Side-chain replacements in a minibinder against superoxide dismutase

The surface that this binder covers on superoxide dismutase is made of a helical face, a neighbouring strand with a tryptophan on it, and the loops beside them, one of which is rich in glycine. The binder is a small, largely helical protein of 63 residues. All the complexes described here are computed models, and the binding outcomes are predicted from them rather than measured.

Target sequence: MNSMILHELYFDGLGAEGEADRALREALARDFGSVDRWRTEFVAMGKAMGGGSGRVLLLTYSHRDRKLVNQWAADHTHSVAGATPILALDMYEHSYHLDYGAAAAKYVDAFMENINWTNVARLHQAHAR

Starting binder sequence: ERFFIYDLSPGADLEETKREVERDYAFLARNRDEFLAVLTPDVKRQYADAMAYMEEVLAELSQ

Co-folded model of the target and the binder:
């Protein structure tokens, strides 16, 4: 998956629509221990990217391990081999203008409030087997 | 697999690359305990691999 596809995933994942469906919530709870633990890790990984440019944080379904995992990725990580990303947080546009620390943290927190859960659930249903 | 990718190609601005690696390394190191407190084993390995790679790049660029 090239950087253009990850940009599309990022924008398709915005809009604050819907809620995670039952299957997605159960998968997150199964694979992370709880949805809150998934969220805590995802947010921490986003904040750890700091102000670095060209970086993406993904929620992926690993086909090899048959579970959801959070994963840091470079912009041009076109092949997450054996995995399908279903949610992307793209630091590219905002990290160019962000200081490390509090500004990056605010951006990540805003992203978490604006996830298009309908899109994430659709991709999960289509690709997680 | 590298989560932070740095330009080490023959035409790269290696001084800029070094500054990027130093900045990323310092940020992750400064916040190590906070990050590790909440990570799953899979992501702890990603963190450790990233830190080790950054150390290798810095050592290479110091020659």
């Amino acid at each position: 998956m090239n950087s253009m596809i990850l940009h599309e995933l990022y924008f398709d994942g915005l809009g604050a629509e819907g809620e995670a469906d039952r299957a997605l919530r159960e998968a997150l709870a199964r694979d992370f221990g709880s949805v809150d633990r998934w969220r805590t890790e995802f947010v921490a990984m986003g904040k750890a990217m700091g102000g670095g440019s060209g970086r993406v944080l993904l929620l992926t379904y690993s086909h090899r391990d048959r579970k959801l995992v959070n994963q840091w990725a470079a912009d041009h990580t076109h092949s997450v081999a054996g995995a399908t990303p279903i949610l992307a947080l793209d630091m590219y546009e905002h990290s160019y203008h962000l200081d490390y620390g509090a500004a990056a943290a605010k951006y990540v927190d805003a992203f978490m409030e604006n996830i298009n859960w309908t899109n994430v659930a659709r991709l999960h249903q289509a690709h997680a087997r | 697999e590298r989560f932070f990718i740095y330009d080490l190609s023959p035409g790269a601005d290696l001084e800029e690359t070094k500054r990027e690696v130093e900045r990323d390394y310092a940020f992750l190191a400064r916040n190590r305990d906070e990050f590790l407190a909440v990570l799953t084993p899979d992501v702890k390995r990603q963190y450790a691999d990233a830190m080790a790679y950054m150390e290798e790049v810095l050592a290479e660029l110091s020659q």

In the starting model, the binder's N-terminal loop lays F3, F4 and I5 over target W72, R55 and A74. Its first helix runs along the target's helical face, past A48 and T40, and a short loop then crosses target E41. Its second helix meets the target strand between K67 and W72. Each trial makes one or two replacements in the incumbent, the best design so far, and is judged against it.

Trial 1 makes the replacement D24P in the first helix, and predicted affinity is essentially unchanged. The aspartate forms a salt bridge with target R55, whereas the proline rests against target G52 and S53. Binder F27, F35 and V43 also pick up packing contacts, which may offset the loss of the charge pair. The starting design remains the incumbent.

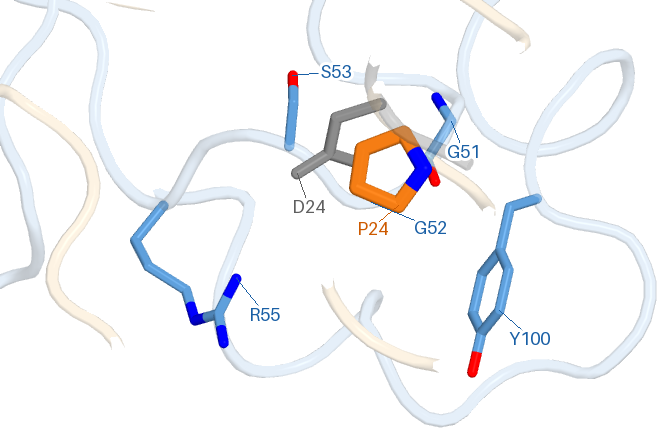
D24P is shown near target G51, G52, S53 and R55, with the old side chain in gray, the new one in orange and target residues in blue. Throughout, dashed lines are the polar contacts of just the one model drawn; only those that persist from model to model count as bonds in the text.

Trial 2 puts E1S at the N-terminus and comes out ahead in the prediction. Neither glutamate nor serine holds a steady contact with the target, so the local contacts do not explain the gain. Further along the chain, binder Y47 now packs against target W72, which may contribute. E1S is carried forward.

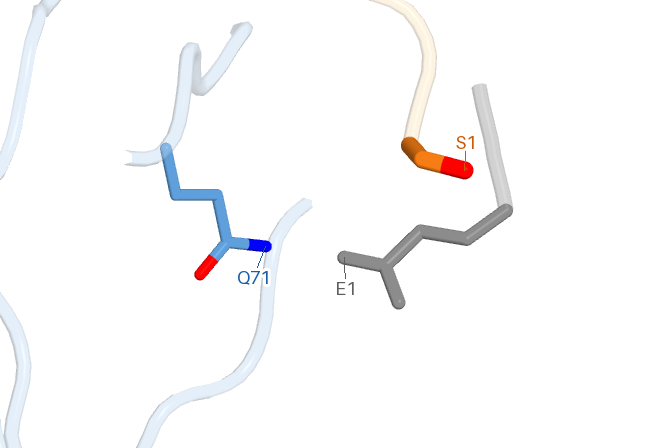
E1S is shown with target Q71.

Trial 3, L39E in the loop between the first two helices, is predicted to diminish binding greatly. The leucine lies against target E41, and with glutamate in its place the binder can no longer be positioned with confidence. A likely reason is that a nonpolar contact has become a meeting of like charges. The incumbent keeps L39.

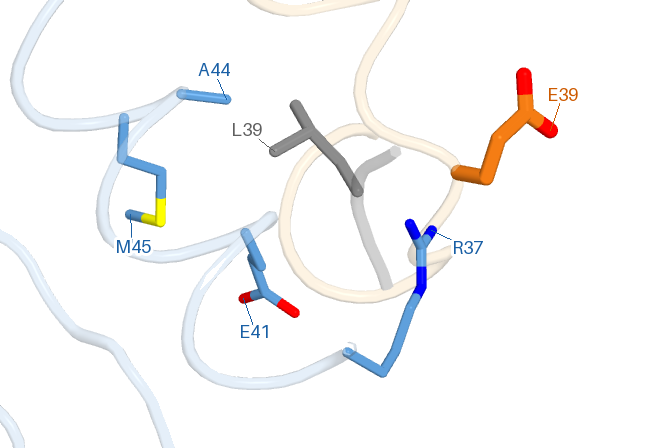
L39E is shown with target R37, E41, A44 and M45.

In trial 4, Q46M in the second helix gives much lower predicted affinity. The glutamine hydrogen-bonds to the backbone of target N70 and W72 while packing against Q71 and W72. Its amide can both donate and accept, which suits the exposed backbone of a strand. Methionine has similar reach but no amide, and that probably explains why the variant has no reliable docked arrangement.

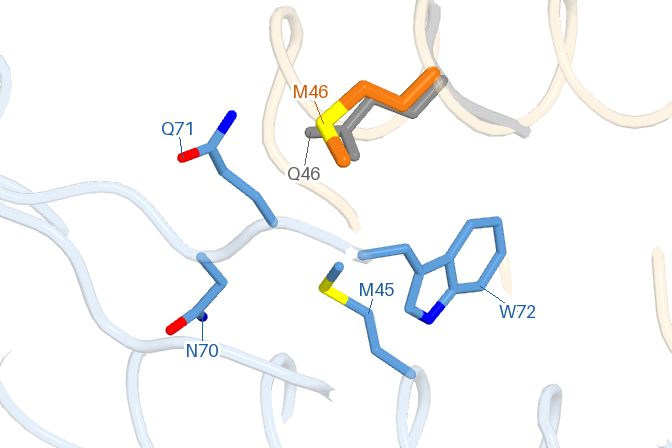
Q46M is shown with target M45, N70, Q71 and W72.

Trial 5 tries Q46F, which falls far behind in the prediction. Phenylalanine offers ample nonpolar surface near target W72, but its ring cannot reproduce the glutamine's hydrogen bonds to the strand. The model again fails to settle on a complex, suggesting that extra bulk is no substitute for them.

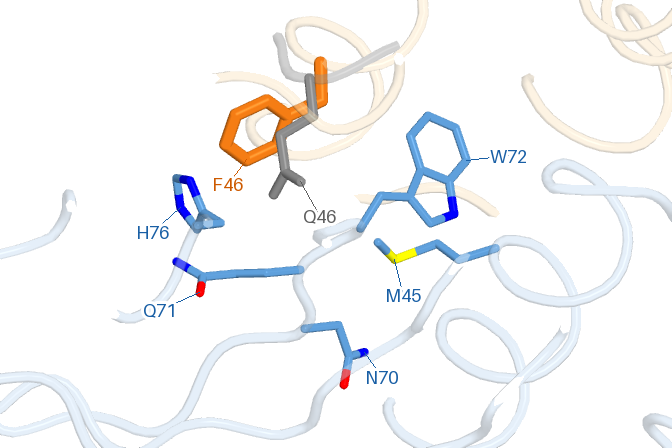
Q46F is shown with target M45, N70, Q71, W72 and H76.

Trial 6 combines F4Y in the N-terminal loop with Q46I, and predicted affinity is far lower. In this incumbent, F4 only grazes target A74, while Q46 is bonded to the strand. Isoleucine is shorter, branched and wholly nonpolar, and the variant's placement is too uncertain to assign new contacts. The preceding trials make position 46 the likelier cause, although the effect of F4Y cannot be separated.

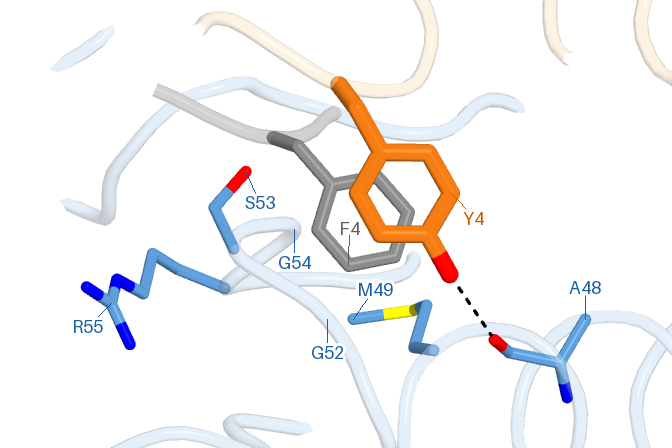
F4Y is shown with target A48, M49, G52, S53 and R55.

Trial 7 pairs D24Y with Q46N and is predicted to diminish binding sharply. Binder D24 has no lasting target contact in this incumbent, so there is little evident to lose there, though a tyrosine needs more room. Asparagine keeps the amide at position 46 on a side chain one methylene shorter, perhaps too short to reach the target backbone. No dependable complex emerges, and either replacement could contribute.

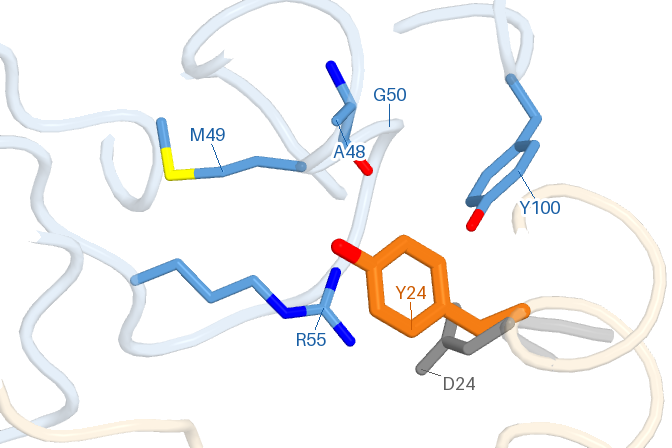
D24Y is shown near target A48, M49, G50, R55 and Y100, with the variant superimposed on the earlier design's pose.

Trial 8 makes F27S in the first helix, and predicted affinity is much higher. The phenylalanine lies against target A48, G50 and G101, whereas the serine hydrogen-bonds to the backbone of A48. Around it, binder L28 gains packing with target W72, binder F35 with target A44, and binder E20 forms a hydrogen bond to target S53. Alanine and glycine leave the target backbone accessible here, and a small polar residue plausibly lets the helix seat better against it. The incumbent now carries E1S and F27S.

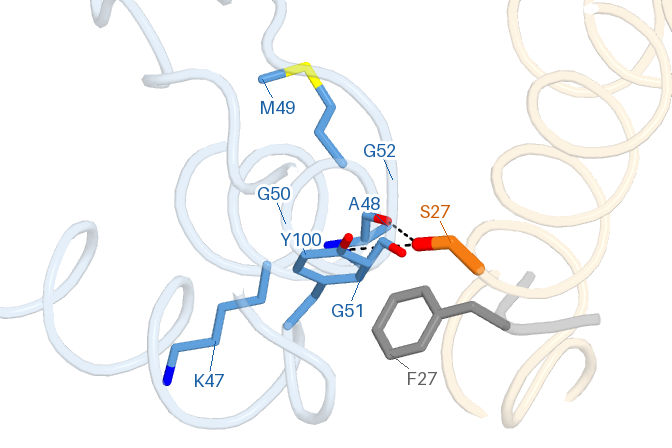
F27S is shown with target K47, A48, M49, G50 and Y100.

Trial 9 introduces S27Y together with Y47M in the second helix, and the pair comes out far behind in the prediction. The new tyrosine hydrogen-bonds to the backbone of target K47 and packs against K47, A48, Y100 and G101, while the methionine preserves the contact with target W72. But the binder shifts, and although it gains contacts elsewhere, it loses those that E20, L28 and F35 acquired with the serine. This fits the idea that a large ring at position 27 displaces the helix, without excluding a cost from Y47M.

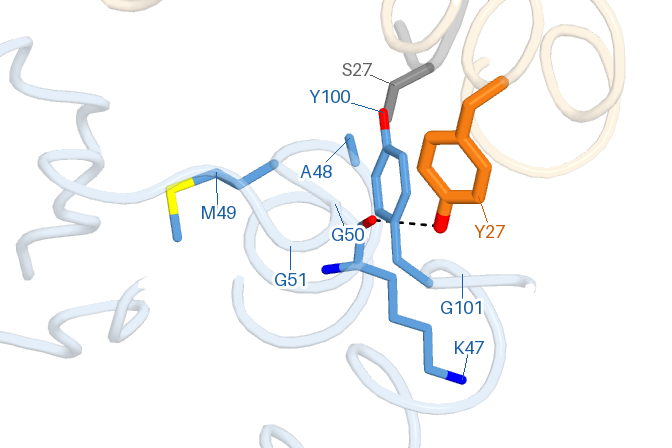
S27Y is shown with target K47, A48, G50, Y100 and G101.

Trial 10, I5N in the N-terminal loop, leaves the prediction about level. Isoleucine packs against target A74, which asparagine only brushes, and the hydrogen bond from binder E20 to target S53 disappears. Neither contact seems to carry much weight. The incumbent stays as it is.

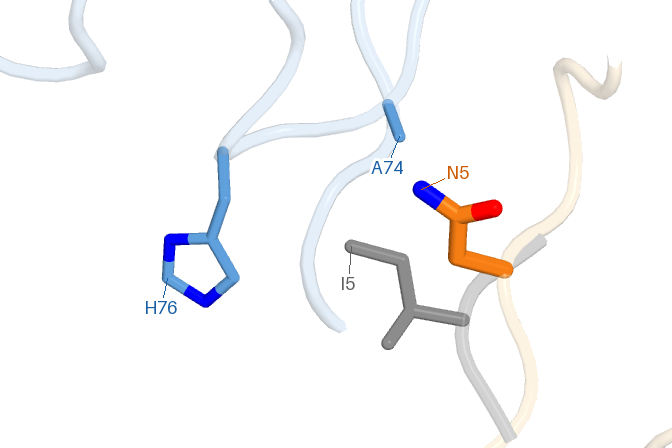
I5N is shown with target A74 and H76.

With Q46H in trial 11, predicted affinity is much lower. Histidine can donate and accept hydrogen bonds, but its nitrogens are fixed in a ring, with different spacing and reach from a glutamine amide. The binder finds no convincing placement, so polarity alone appears insufficient for the backbone of target N70 and W72.

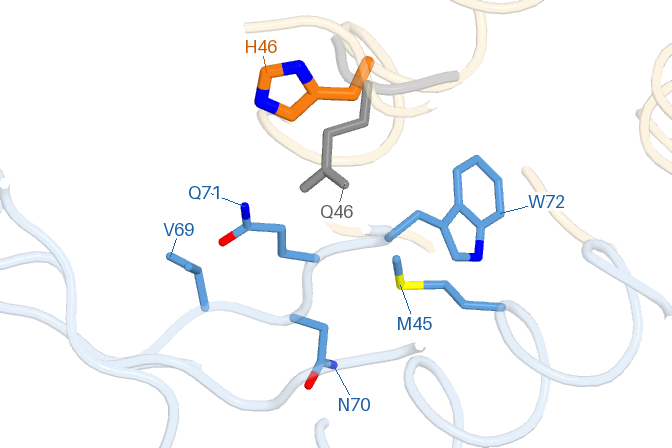
Q46H is shown with target M45, V69, N70, Q71 and W72.

Trial 12 combines F35Y in the first helix with Y47V and is predicted to diminish binding. Binder F35 occupies a nonpolar patch formed by target A44, M45, A48 and W72. Tyrosine touches target T40 and A44 instead, perhaps because its hydroxyl is awkward to bury in that patch. The valine still reaches target W72, and several contacts along the first helix rearrange. The loss cannot be assigned to either replacement alone, and neither is kept.

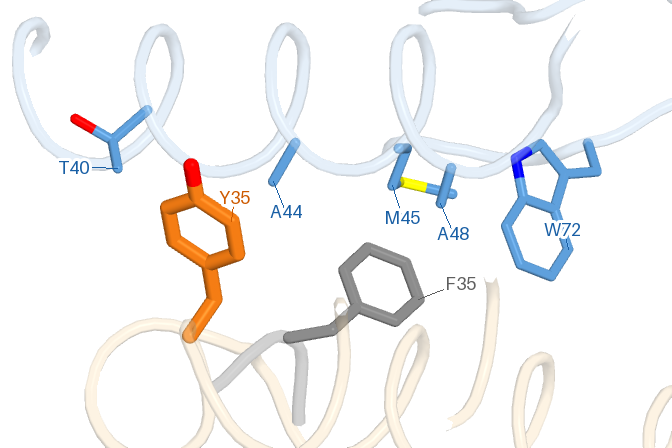
F35Y is shown with target T40, A44, M45, A48 and W72.

Trial 13 places F3I in the N-terminal loop, with no appreciable change in predicted affinity. Isoleucine packs against target W72 as phenylalanine does, so this contact apparently does not require an aromatic ring. The replacement is not carried forward.

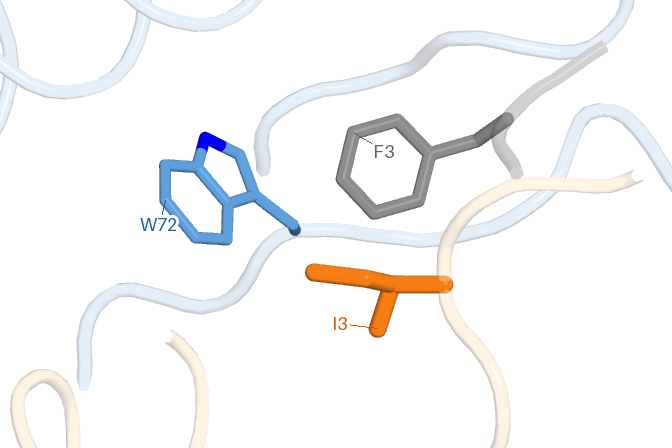
F3I is shown beside target W72, with the old binder superimposed on the new pose.

Trial 14, F35K, lands far behind the incumbent in the prediction. Of the target patch covered by the phenylalanine, lysine retains only A44, and the binder moves. Binder N31 now engages target A44 and binder E20 trades target S53 for a salt bridge with R55, but binder L39 comes away from target E41. A charged group is costly to bury, which probably makes lysine a poor occupant of this site.

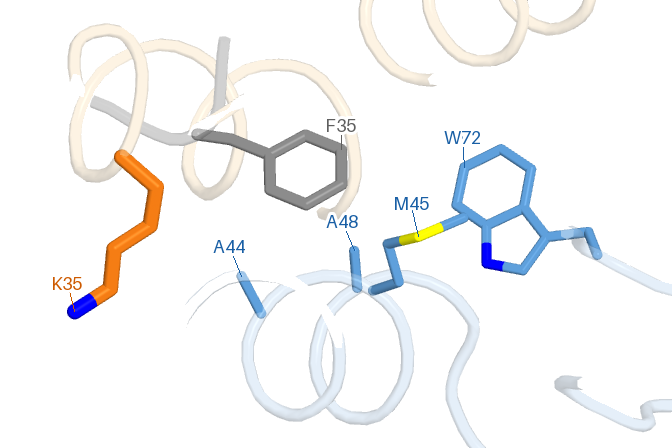
F35K is shown with target A44, M45, A48 and W72.

Trial 15 makes V43K in the second helix, and predicted affinity is far lower. The valine fits among target E41, M45 and N70. Lysine might in principle pair with E41, but the variant yields no trustworthy complex. The likely difficulty is fitting a long, charged side chain where a compact nonpolar one sits.

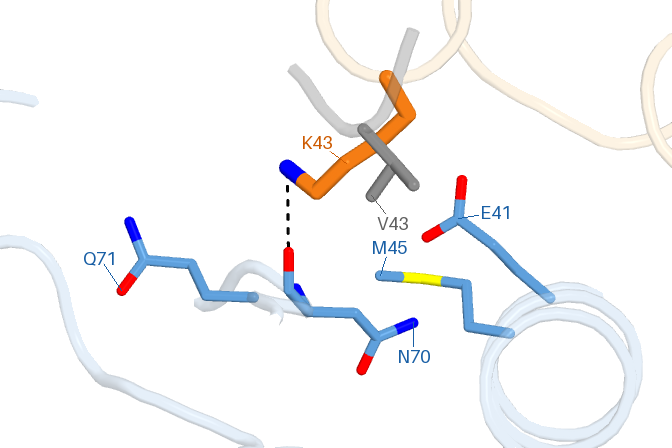
V43K is shown with target E41, M45, N70 and Q71.

In trial 16, R2Y near the N-terminus comes out roughly even in the prediction. Arginine makes only glancing contact with target A74, and tyrosine makes none that persists. A salt bridge appears between binder E20 and target R55 without evident benefit, and the incumbent is retained.

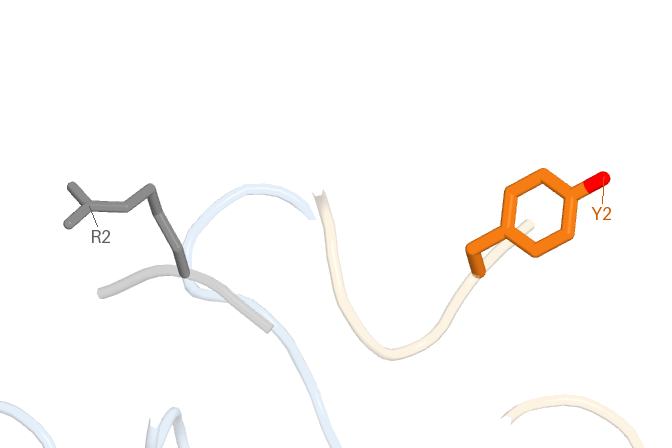
R2Y is shown with the old binder superimposed on the new pose and no target residue near enough to draw.

Trial 17 tries F3W, and predicted affinity stays about the same. The larger ring keeps the contact with target W72 and extends to Q71. Taken with F3I, this suggests that the amount of nonpolar surface at position 3 matters little. The incumbent is unchanged.

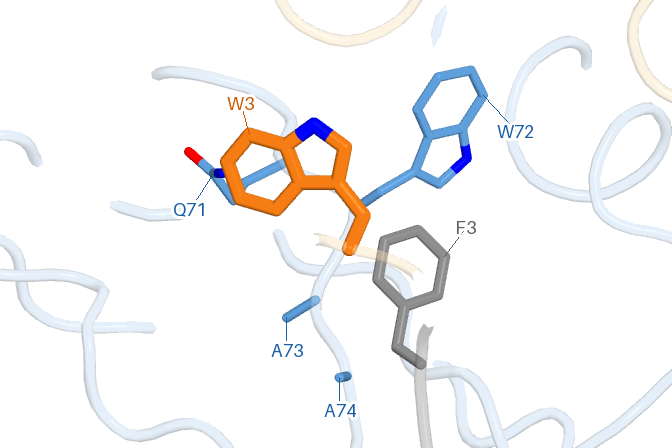
F3W is shown near target Q71, W72, A73 and A74, with the old binder superimposed on the new pose.

Trial 18 brings together S1Y and Q46N, and the variant comes out far behind in the prediction. The tyrosine rests against target Q71, where the serine has no lasting contact, but the asparagine keeps neither the glutamine's hydrogen bonds to the backbone of target N70 and W72 nor its packing on the strand. Elsewhere, binder S27 gains a hydrogen bond to the backbone of target M49, and binder E20 loses its bond to target S53. The two replacements cannot be separated, but the lost strand contacts support the idea that asparagine is too short for position 46. Neither is carried forward.

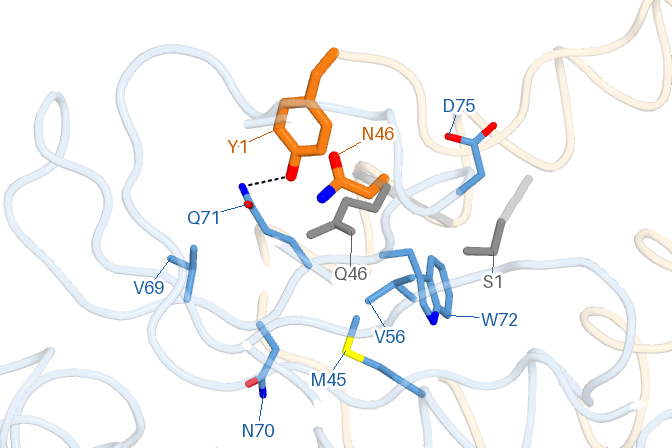
Q46N and S1Y are shown with target M45, V69, N70, Q71, W72 and D75.

Trial 19 joins F3S with F35L and is predicted to boost binding. The serine stays against target W72 and hydrogen-bonds to its backbone, while the serine's own backbone bonds to that of target A74. The leucine keeps target A44, A48 and W72 covered, giving up M45. Binder N31 also gains packing with target A48, and binder V43 with target W72. The benefit may come from the new hydrogen bonds, from a smaller nonpolar residue fitting at position 35, or from both. The two replacements are kept together.

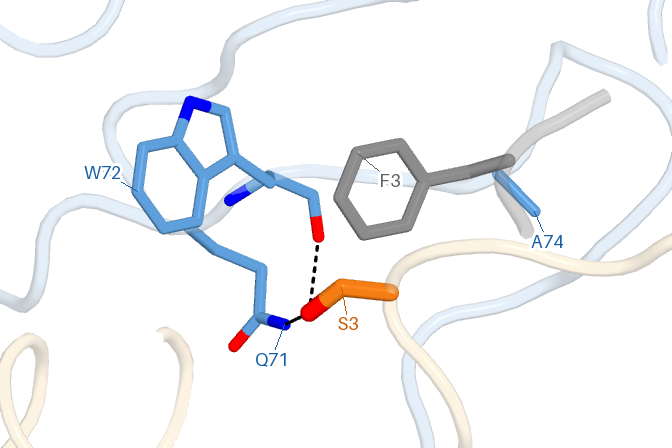
F3S is shown near target Q71, W72 and A74, with the old binder superimposed on the new pose.

The best design of the series therefore carries E1S, F3S, F27S and F35L. Its predicted affinity is much higher than that of the starting design, and its interface is modelled with confidence.

Final binder sequence: SRSFIYDLSPGADLEETKREVERDYASLARNRDELLAVLTPDVKRQYADAMAYMEEVLAELSQ

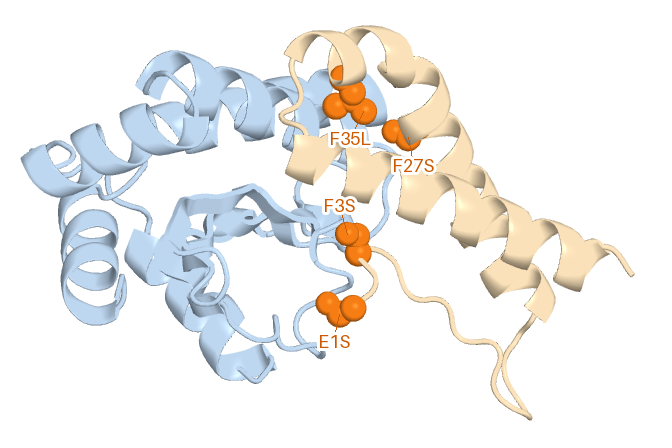
The whole final complex is shown with the target in pale blue, the binder in pale orange and the side chains that differ from the start as orange spheres.

What the predictions favor against this target is hydrogen bonding to its exposed backbone, supported by nonpolar packing. The clearest preference is for glutamine at binder position 46, reaching the backbone of target N70 and W72. Every alternative tried there, alone or in a pair, fares far worse. Serine is favored at binder position 27, against the backbone of target A48, where designs with aromatic rings do much less well. Binder position 3 accepts several side chains, and serine there adds backbone bonding, though it is tried only alongside F35L.

For packing, the predictions favor leucine or phenylalanine at binder position 35 over target A44, A48 and W72, leucine at 39 against target E41, and valine at 43 among target E41, M45 and N70. The final model also has binder T40 hydrogen-bonded to target E41 and binder D42 paired with target K67, but no trial tests these. Binder positions 2, 5 and 24 tolerate the single replacements tried, and position 1 prefers serine to glutamate without a steady contact. The things to avoid are lysine at 35 or 43, glutamate at 39, a bulky ring at 27, and the loss of the glutamine at 46.